Client: A glutamate on one helix of my target, the DUF4326 domain-containing protein from Iodobacter fluviatilis, sits right under my antibody's VH loops. How does the starting Fv engage it?

Target: MKISNRIIAVEVTEVANKDVGDKYDVYIGRGTPWGNPFPIGEDGMSREDVINKYRLYFEKEILTDPIKRKNILSLKGKILGCHCKPLPCHGDVIAEYLNTFKGDDD

Starting Fv: VH: QVQLKESGPGLVAPSQSLSITCTVSGFSLLLYSVSWIRQPPGKGLEWLGVINLFGLTNYNSAFLSRLSISKDNSKSQVFLKMNSLQTDDTAIYYCVRSYELLLDVWGAGTTVTVSS VL: DVLMTQTPLSLPVSLGDQASISCRSSQSLLRSNRRSALEWYLQKPGQSPQLLIYKVSIRFSGVPDRFSGSGSGTDFTLKINRVEAEDLGLYYCFQYSQSQYTFGGGTKLEIK

This is the structural model for those sequences.
């Protein structure tokens, strides 16, 4: 493969809880394109169940839509604001994807 | 109870490949990342790489040419493979749950000795 | 890559002493939220490492308040107010400000 496949060091994407005074670059909660469409605690679903549904939605619907994918990629290296930390949330799915994204050469 | 358990070969000859299996329980590989970290005898910790919930990887650039991390979500297993071992690859190898850039739960580690 | 330098390499103490361990990074670890991307880990004898401090100064669950972290940018300190026997072991700082994560070289806290 090409030598251009080298890993390039960039700032990590992380999730911050806006409610505890941490500053953030982009809000990702409800009412944004990044909001989690799956309510936690409904239909007997645990927080982990909801996040797993979001991961599948992310893979099947966000990453496969060119506009939605471009918008997600624009979040790389930013601090994402939510209401949930230190509890797991959909922002973790976004950050984990962006922190290992290497582009098409990989 | 969240646990990670490494299982490796113990002794490996120089120039051969290392394979270590990390079996996890109490959490899902679909929700958490796993990092590999090693500790040579009498030396410090060295981050090797990570595999995330999507199966995407990031490696320490010093190991990029000879290191591979993979997983099988259905078996709750993460795999480390390292080629072209040398004696300075002797170390304790840990698999570690990564959560929001925290290394919050560590396996007990498995010792790998590279010797003739 | 971001290089992490710890001093001292070995820190002999008596129980009840204060201890101070330094970690310096080759590049600023400061993020846009004014927090630095730095953590501290302790490896007790015969055990795996455990997380002590994250985001420079926030104690992880179950960590006693005799542990405190401070610093910003490139210079960071872990302090132990009154060393207890359970505090002996290897201390590591860890940075995640970029996609290449690195540990410091370690500091051994041991009895004089």
């Amino acid at each position: 493969m090409k030598i251009s496949n080298r890993i390039i060091a960039v700032e990590v994407t992380e999730v911050a809880n806006k409610d505890v005074g941490d500053k953030y670059d982009v809000y990702i909660g409800r009412g944004t394109p990044w909001g989690n469409p799956f309510p936690i605690g409904e239909d007997g679903m645990s927080r982990e169940d909801v996040i797993n549904k979001y991961r599948l939605y992310f893979e099947k619907e966000i990453l496969t839509d060119p506009i939605k994918r471009k918008n997600i990629l624009s979040l790389k290296g930013k601090i994402l604001g939510c209401h949930c930390k230190p509890l797991p949330c959909h922002g973790d799915v976004i950050a984990e994807y962006l922190n290992t994204f290497k582009g098409d050469d990989d | 109870q969240v646990q990670l358990k490494e299982s490796g070969p113990g002794l490996v000859a120089p120039s051969q490949s290392l394979s270590i299996t990390c079996t996890v329980s109490g959490f899902s590989l679909l929700l958490y990342s796993v990092s590999w970290i090693r500790q040579p005898p009498g030396k410090g910790l060295e981050w090797l790489g990570v595999i995330n919930l999507f199966g995407l990887t990031n490696y320490n650039s010093a190991f990029l040419s000879r290191l591979s991390i993979s997983k099988d979500n259905s078996k709750s297993q993460v795999f480390l493979k390292m080629n072209s071992l040398q004696t300075d690859d002797t170390a304790i190898y840990y698999c570690v749950r990564s959560y929001e850039l925290l290394l919050d739960v560590w396996g007990a580690g498995t010792t790998v000795t590279v010797s003739s | 890559d971001v290089l992490m330098t710890q001093t001292p390499l070995s820190l002999p103490v008596s129980l009840g002493d204060q201890a101070s361990i330094s970690c310096r990074s080759s590049q600023s670890l400061l993020r846009s939220n004014r927090r630095s991307a730095l953590e501290w880990y302790l490896q007790k004898p015969g055990q795996s490492p455990q997380l002590l401090i994250y985001k420079v100064s926030i104690r992880f669950s179950g960590v006693p308040d005799r542990f405190s972290g401070s610093g910003s940018g490139t210079d960071f300190t872990l302090k132990i107010n009154r060393v207890e026997a359970e505090d002996l072991g290897l201390y590591y700082c860890f940075q995640y400000s970029q996609s290449q994560y690195t540990f410091g070289g370690g500091t051994k806290l041991e009895i004089k």

Consultant: That is target E96, which hydrogen-bonds to VH S33 and, through its backbone, to VH N52. Nearby, VH L53 and F54 lie against the helices, while VL holds the segment around target V12. Numbering runs sequentially along each chain. Every structure and binding outcome here is computed rather than measured.

Client: Explain what VH S33->T with VL R31->L does to binding.

Consultant: It greatly impairs predicted binding. In the starting design, VL R31 forms salt bridges with target E11 and E14 and hydrogen-bonds to the backbone of V12 and G77. A leucine side chain can do neither, and threonine may crowd target E96. The variant has no reliable pose, so both explanations are inferences.

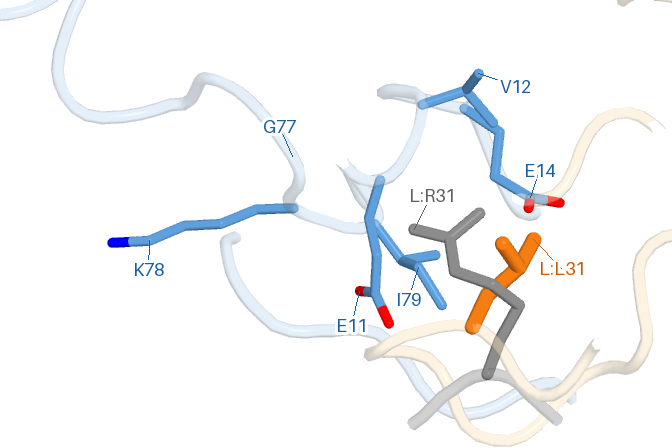
VL R31->L, overlaid on the earlier pose near target E11, V12, E14 and G77, with the old side chain gray, the new one orange and target residues blue. Dashes in these pictures mark polar contacts in a single prediction; the text follows the consensus of the predictions, so the two can differ.

Client: So if I introduce VH L53->F and Y59->R, does binding go down?

Consultant: Yes, it is predicted to drop. VH L53 rests against target R55 and E96, and phenylalanine trades R55 for V93. VH Y59 only grazes target I7, whereas arginine brings a positive charge near target K102. Repulsion or the bulkier ring could be responsible.

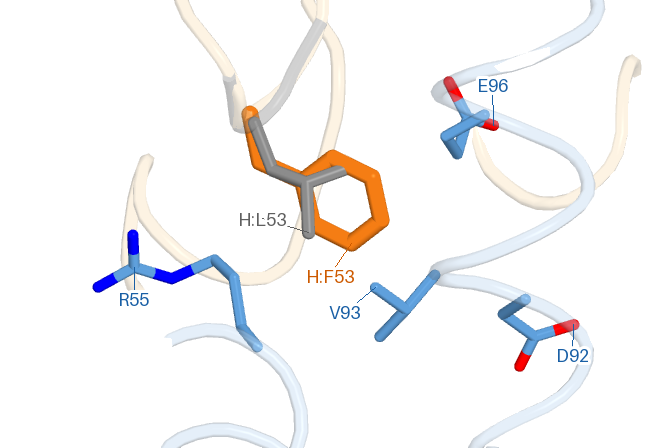
VH L53->F beside target R55, D92, V93 and E96.

Client: Does VH L53->Y with L101->F weaken or strengthen binding?

Consultant: It weakens it in the model. The tyrosine keeps leucine's partners, adds target V93 and hydrogen-bonds to the backbone of D92 and V93. VH F101 reaches beyond target V12 to E14 and N99. These added contacts don't explain the decline.

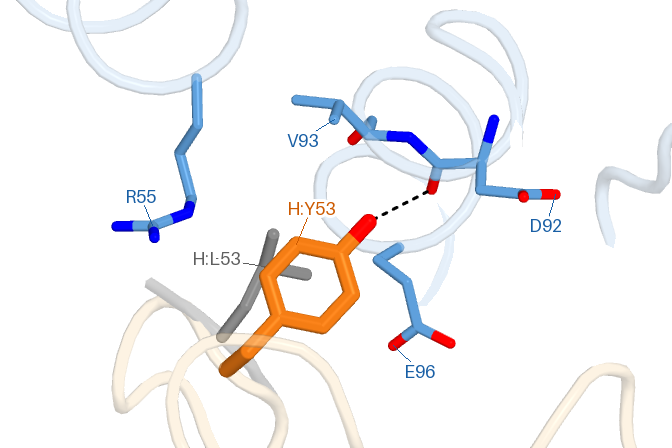
VH L53->Y beside target R55, D92, V93 and E96.

Client: Explain what VH L31->R, N52->D, T57->S and Y99->R do together.

Consultant: They impair predicted binding. VH R31 gains a hydrogen bond to target N52 but loses leucine's packing against I51. VH D52 still holds target T100 but lets go of the E96 backbone, and VH S57 loses the backbone hydrogen bond to target K102. VH R99 gives up tyrosine's hydrogen bonds to target K85 and P86. Any of these losses might matter.

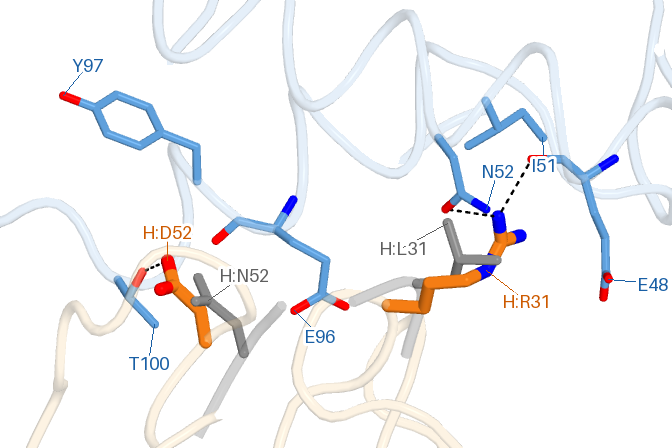
VH L31->R and N52->D with target E48, I51, N52, E96 and T100.

Client: If I introduce VH S98->Q and VL L30->M, does binding go down?

Consultant: No, predicted binding goes up, and this variant becomes the current lead. The contacts don't show why. VH position 98 has no persistent target contact with either side chain, and VL position 30 only brushes target E11 before and after.

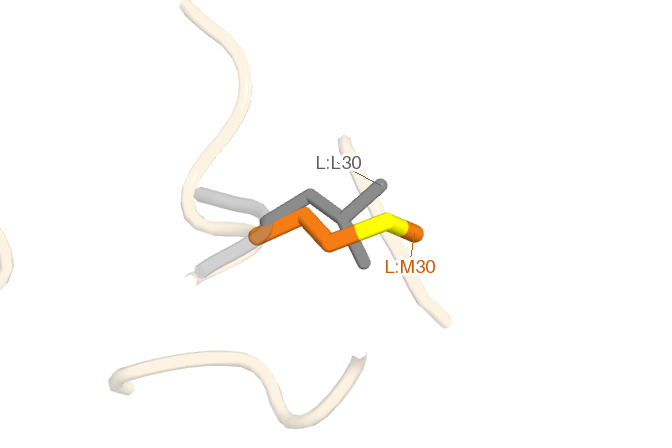
VL L30->M, with no target residue near enough to draw.

Client: On that lead, does VH F54->M with VL Q98->I weaken or strengthen binding?

Consultant: Neither; computed binding is about level, so the lead stays. Methionine covers the same target F58, E59, V93 and Y97 as the ring and adds R55, suggesting that this patch doesn't require an aromatic residue. VL I98 settles against target A9, where glutamine had only glancing contacts nearby. The pose also shifts, which complicates the comparison.

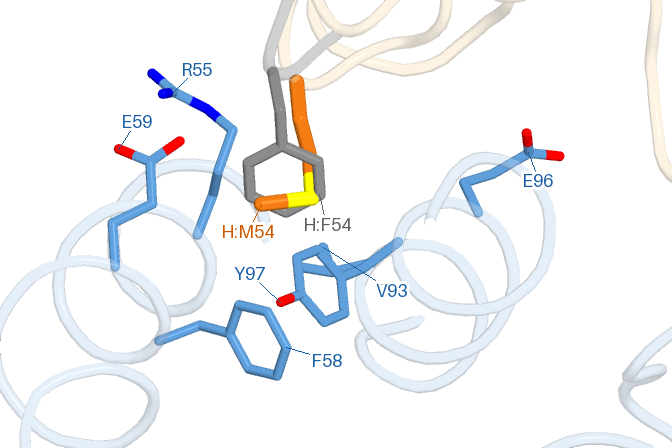
VH F54->M among target R55, F58, E59, V93 and Y97.

Client: Explain what VH S33->A with L101->V does to binding.

Consultant: It leaves predicted binding about unchanged, and neither mutation is kept. Alanine loses the hydrogen bond to target E96, and the shorter valine scarcely reaches target V12, which leucine packed against. Neither interaction seems essential here.

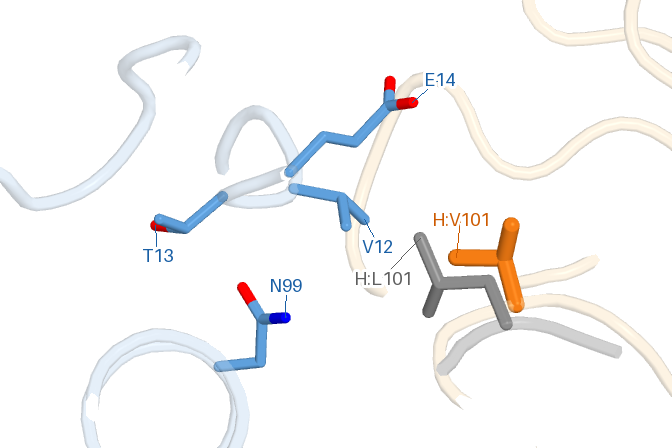
VH L101->V near target V12, T13, E14 and N99.

Client: So with VH N58->T and VL Q98->L, does binding go down?

Consultant: Yes, it drops in the model. VL L98 gains packing against target V10, but VH T58 largely withdraws from target I7 and T100. Elsewhere, VL R31 loses its hydrogen bonds to the backbone of target V12 and G77, while VL R34 picks up E11 and V12. The cost could be local or come from that rearrangement.

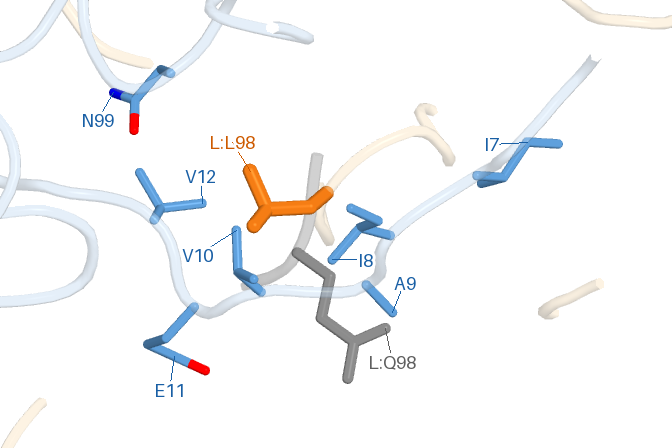
VL Q98->L alongside target A9, V10, E11 and V12.

Client: Does VH L53->A with F54->Y weaken or strengthen binding?

Consultant: It weakens predicted binding severely, leaving no trustworthy pose. In the current lead, these neighbours cover target R55, F58, E59, V93, E96 and Y97. Alanine plausibly leaves a gap, and tyrosine may push a hydroxyl into a largely nonpolar patch, but their effects can't be separated.

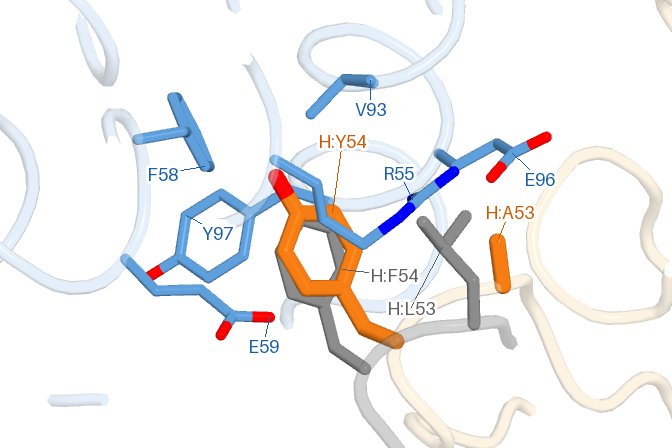
VH L53->A and F54->Y with target R55, F58, V93, E96 and Y97.

Client: Explain what VH S33->Q with VL K55->N does.

Consultant: It sharply impairs modelled binding, and the Fv can't be placed with confidence. Glutamine may be too long for the space where serine meets target E96, which would fit alanine being tolerated. VL K55 only skims target E14 and V15, though losing its charge near a glutamate could also count.

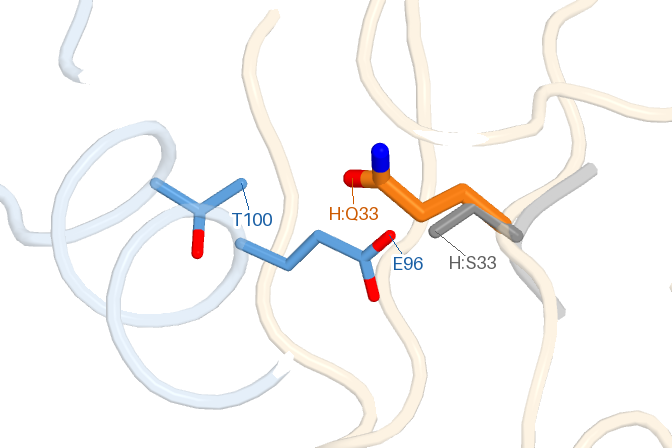
VH S33->Q near target E96 and T100.

Client: If I introduce VL Y96->N and Y101->F, does binding go down?

Consultant: Yes, it is expected to fall. The VL Y96 ring leans on target V12, which asparagine hardly reaches. VL position 101 is marginal to V12 with either ring, so lost packing at 96 is the likelier cause, though it isn't isolated.

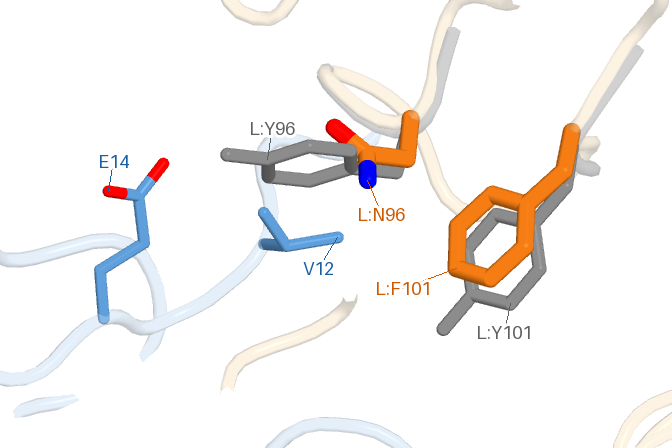
VL Y96->N and Y101->F near target V12 and E14.

Client: Does VH F54->W with E100->N weaken or strengthen binding?

Consultant: It strengthens predicted binding, and both mutations enter the current lead. Tryptophan keeps phenylalanine's contacts, adds target R55 and E96, and hydrogen-bonds to the V93 backbone. VH E100 has a salt bridge to target K85 but sits near the like-charged D92; asparagine gives up the bridge and still rests against K85. Fuller packing, relief of repulsion or both may account for the gain.

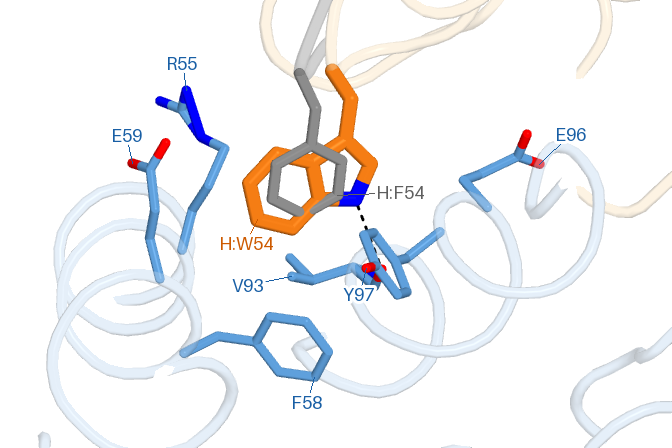
VH F54->W among target R55, F58, V93, E96 and Y97.

Client: Explain what VH W54->I, N58->T, Y59->D and Y99->F do to that lead.

Consultant: They enhance predicted binding, and all four carry forward. Isoleucine covers less than tryptophan, retaining target R55, V93 and Y97. VH T58 loses hydrogen bonds to target N99 and K102, and VH D59 loses a faint touch on target I7. VH F99 stays against target P86 and P88 without tyrosine's hydrogen bonds, while VH N100 now bonds to target K85 and the VH L30 backbone to target R55. Since the mutated residues mostly shed contacts, the gain has no clear structural explanation.

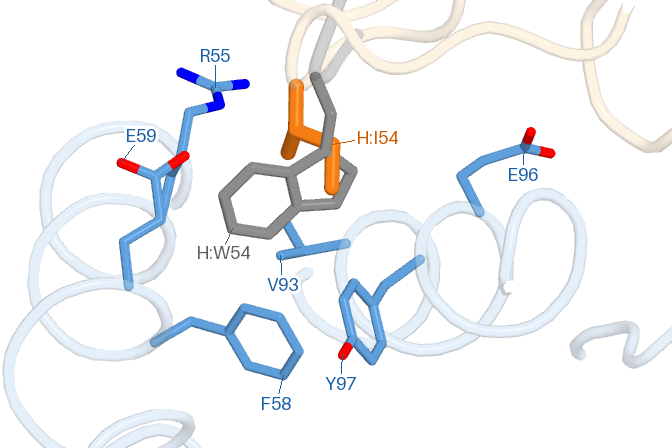
VH W54->I among target R55, F58, V93 and Y97.

Client: So if I introduce VH N52->Y, L53->W and T58->E with VL Q98->Y, does binding go down?

Consultant: Yes, predicted binding drops steeply, and no dependable pose emerges. In the current lead, VH N52 hydrogen-bonds to the target E96 backbone and VH L53 fits against target D92, V93 and E96, so two large rings may overfill that space. VH T58 and VL Q98 make only light contact, but their replacements could contribute too.

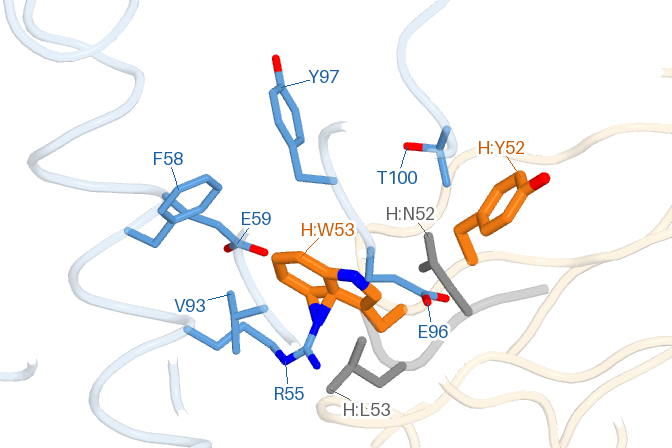
VH N52->Y and L53->W with target R55, V93, E96, Y97 and T100.

Client: Does VH L53->V with VL Y96->F weaken or strengthen binding?

Consultant: It weakens it greatly in the model. Valine keeps target V93 but loses D92 and E96, while VL F96 packs more closely on target V12 than tyrosine does. The backbone hydrogen bonds from VH L30 to target R55 and VH T57 to target K102 also vanish, although other bonds form. The shorter, beta-branched valine may seat the loop less well.

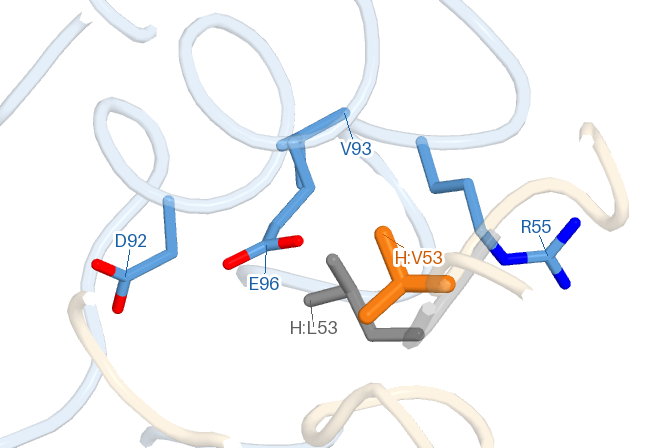
VH L53->V beside target R55, D92, V93 and E96.

Client: Explain what VH L56->V with N100->K does to binding.

Consultant: It impairs predicted binding. Lysine makes a salt bridge to target D92 but forfeits asparagine's hydrogen bonds to K85 and the P86 backbone. Valine keeps target T100 and loses Y97. The new charge pair apparently doesn't make up for the losses.

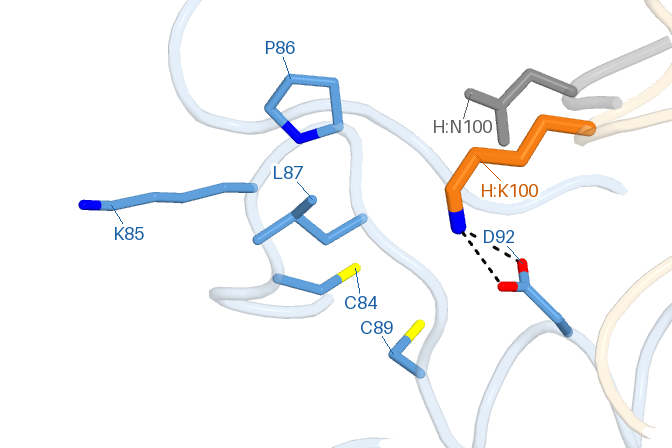
VH N100->K near target K85, P86 and D92.

Client: Which design comes out best overall?

Consultant: The one carrying VH F54->I, N58->T, Y59->D, S98->Q, Y99->F and E100->N, plus VL L30->M. Its predicted binding is far better than the starting design's, and its interface is modelled with confidence.

Final Fv: VH: QVQLKESGPGLVAPSQSLSITCTVSGFSLLLYSVSWIRQPPGKGLEWLGVINLIGLTTDNSAFLSRLSISKDNSKSQVFLKMNSLQTDDTAIYYCVRQFNLLLDVWGAGTTVTVSS VL: DVLMTQTPLSLPVSLGDQASISCRSSQSLMRSNRRSALEWYLQKPGQSPQLLIYKVSIRFSGVPDRFSGSGSGTDFTLKINRVEAEDLGLYYCFQYSQSQYTFGGGTKLEIK

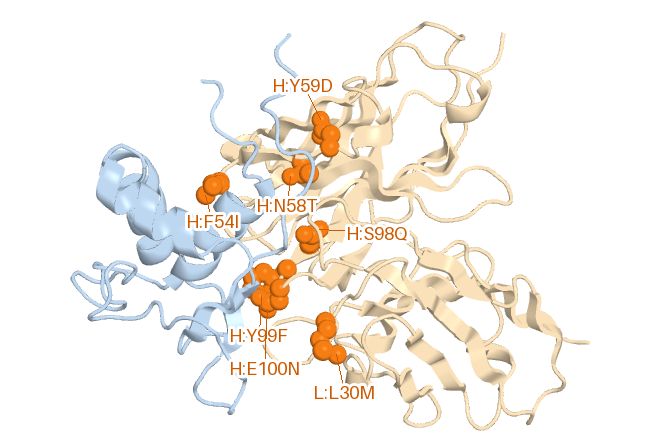
The whole final complex, with the target pale blue, the binder pale orange and side chains that differ from the start as orange spheres.

Client: What does this target want from a binder?

Consultant: The predictions favor nonpolar side chains against its helices, especially leucine at VH 53 beside target D92, V93 and E96. Every variant replacing that leucine fares worse, though always alongside other mutations. VH 54 is more permissive, accepting phenylalanine, methionine, tryptophan or isoleucine against target V93 and Y97. Around them, the favored design keeps VH L31, N52 and L56, and a small residue at VH 33.

At the target loop from K85 to P88, they favor an aromatic ring at VH 99 and a neutral hydrogen-bonding residue at VH 100, perhaps because either charge would find a like charge in target K85 or D92. In VL, they favor keeping R31 against target E14, tyrosine at 96, and the backbone pairing of S97 and S99 with target V12 and V10.

The changes to avoid, as far as combined mutations can show, are resizing VH 53, enlarging VH 33, adding positive charge at VH 59, 99 or 100, and removing the VL R31 charge.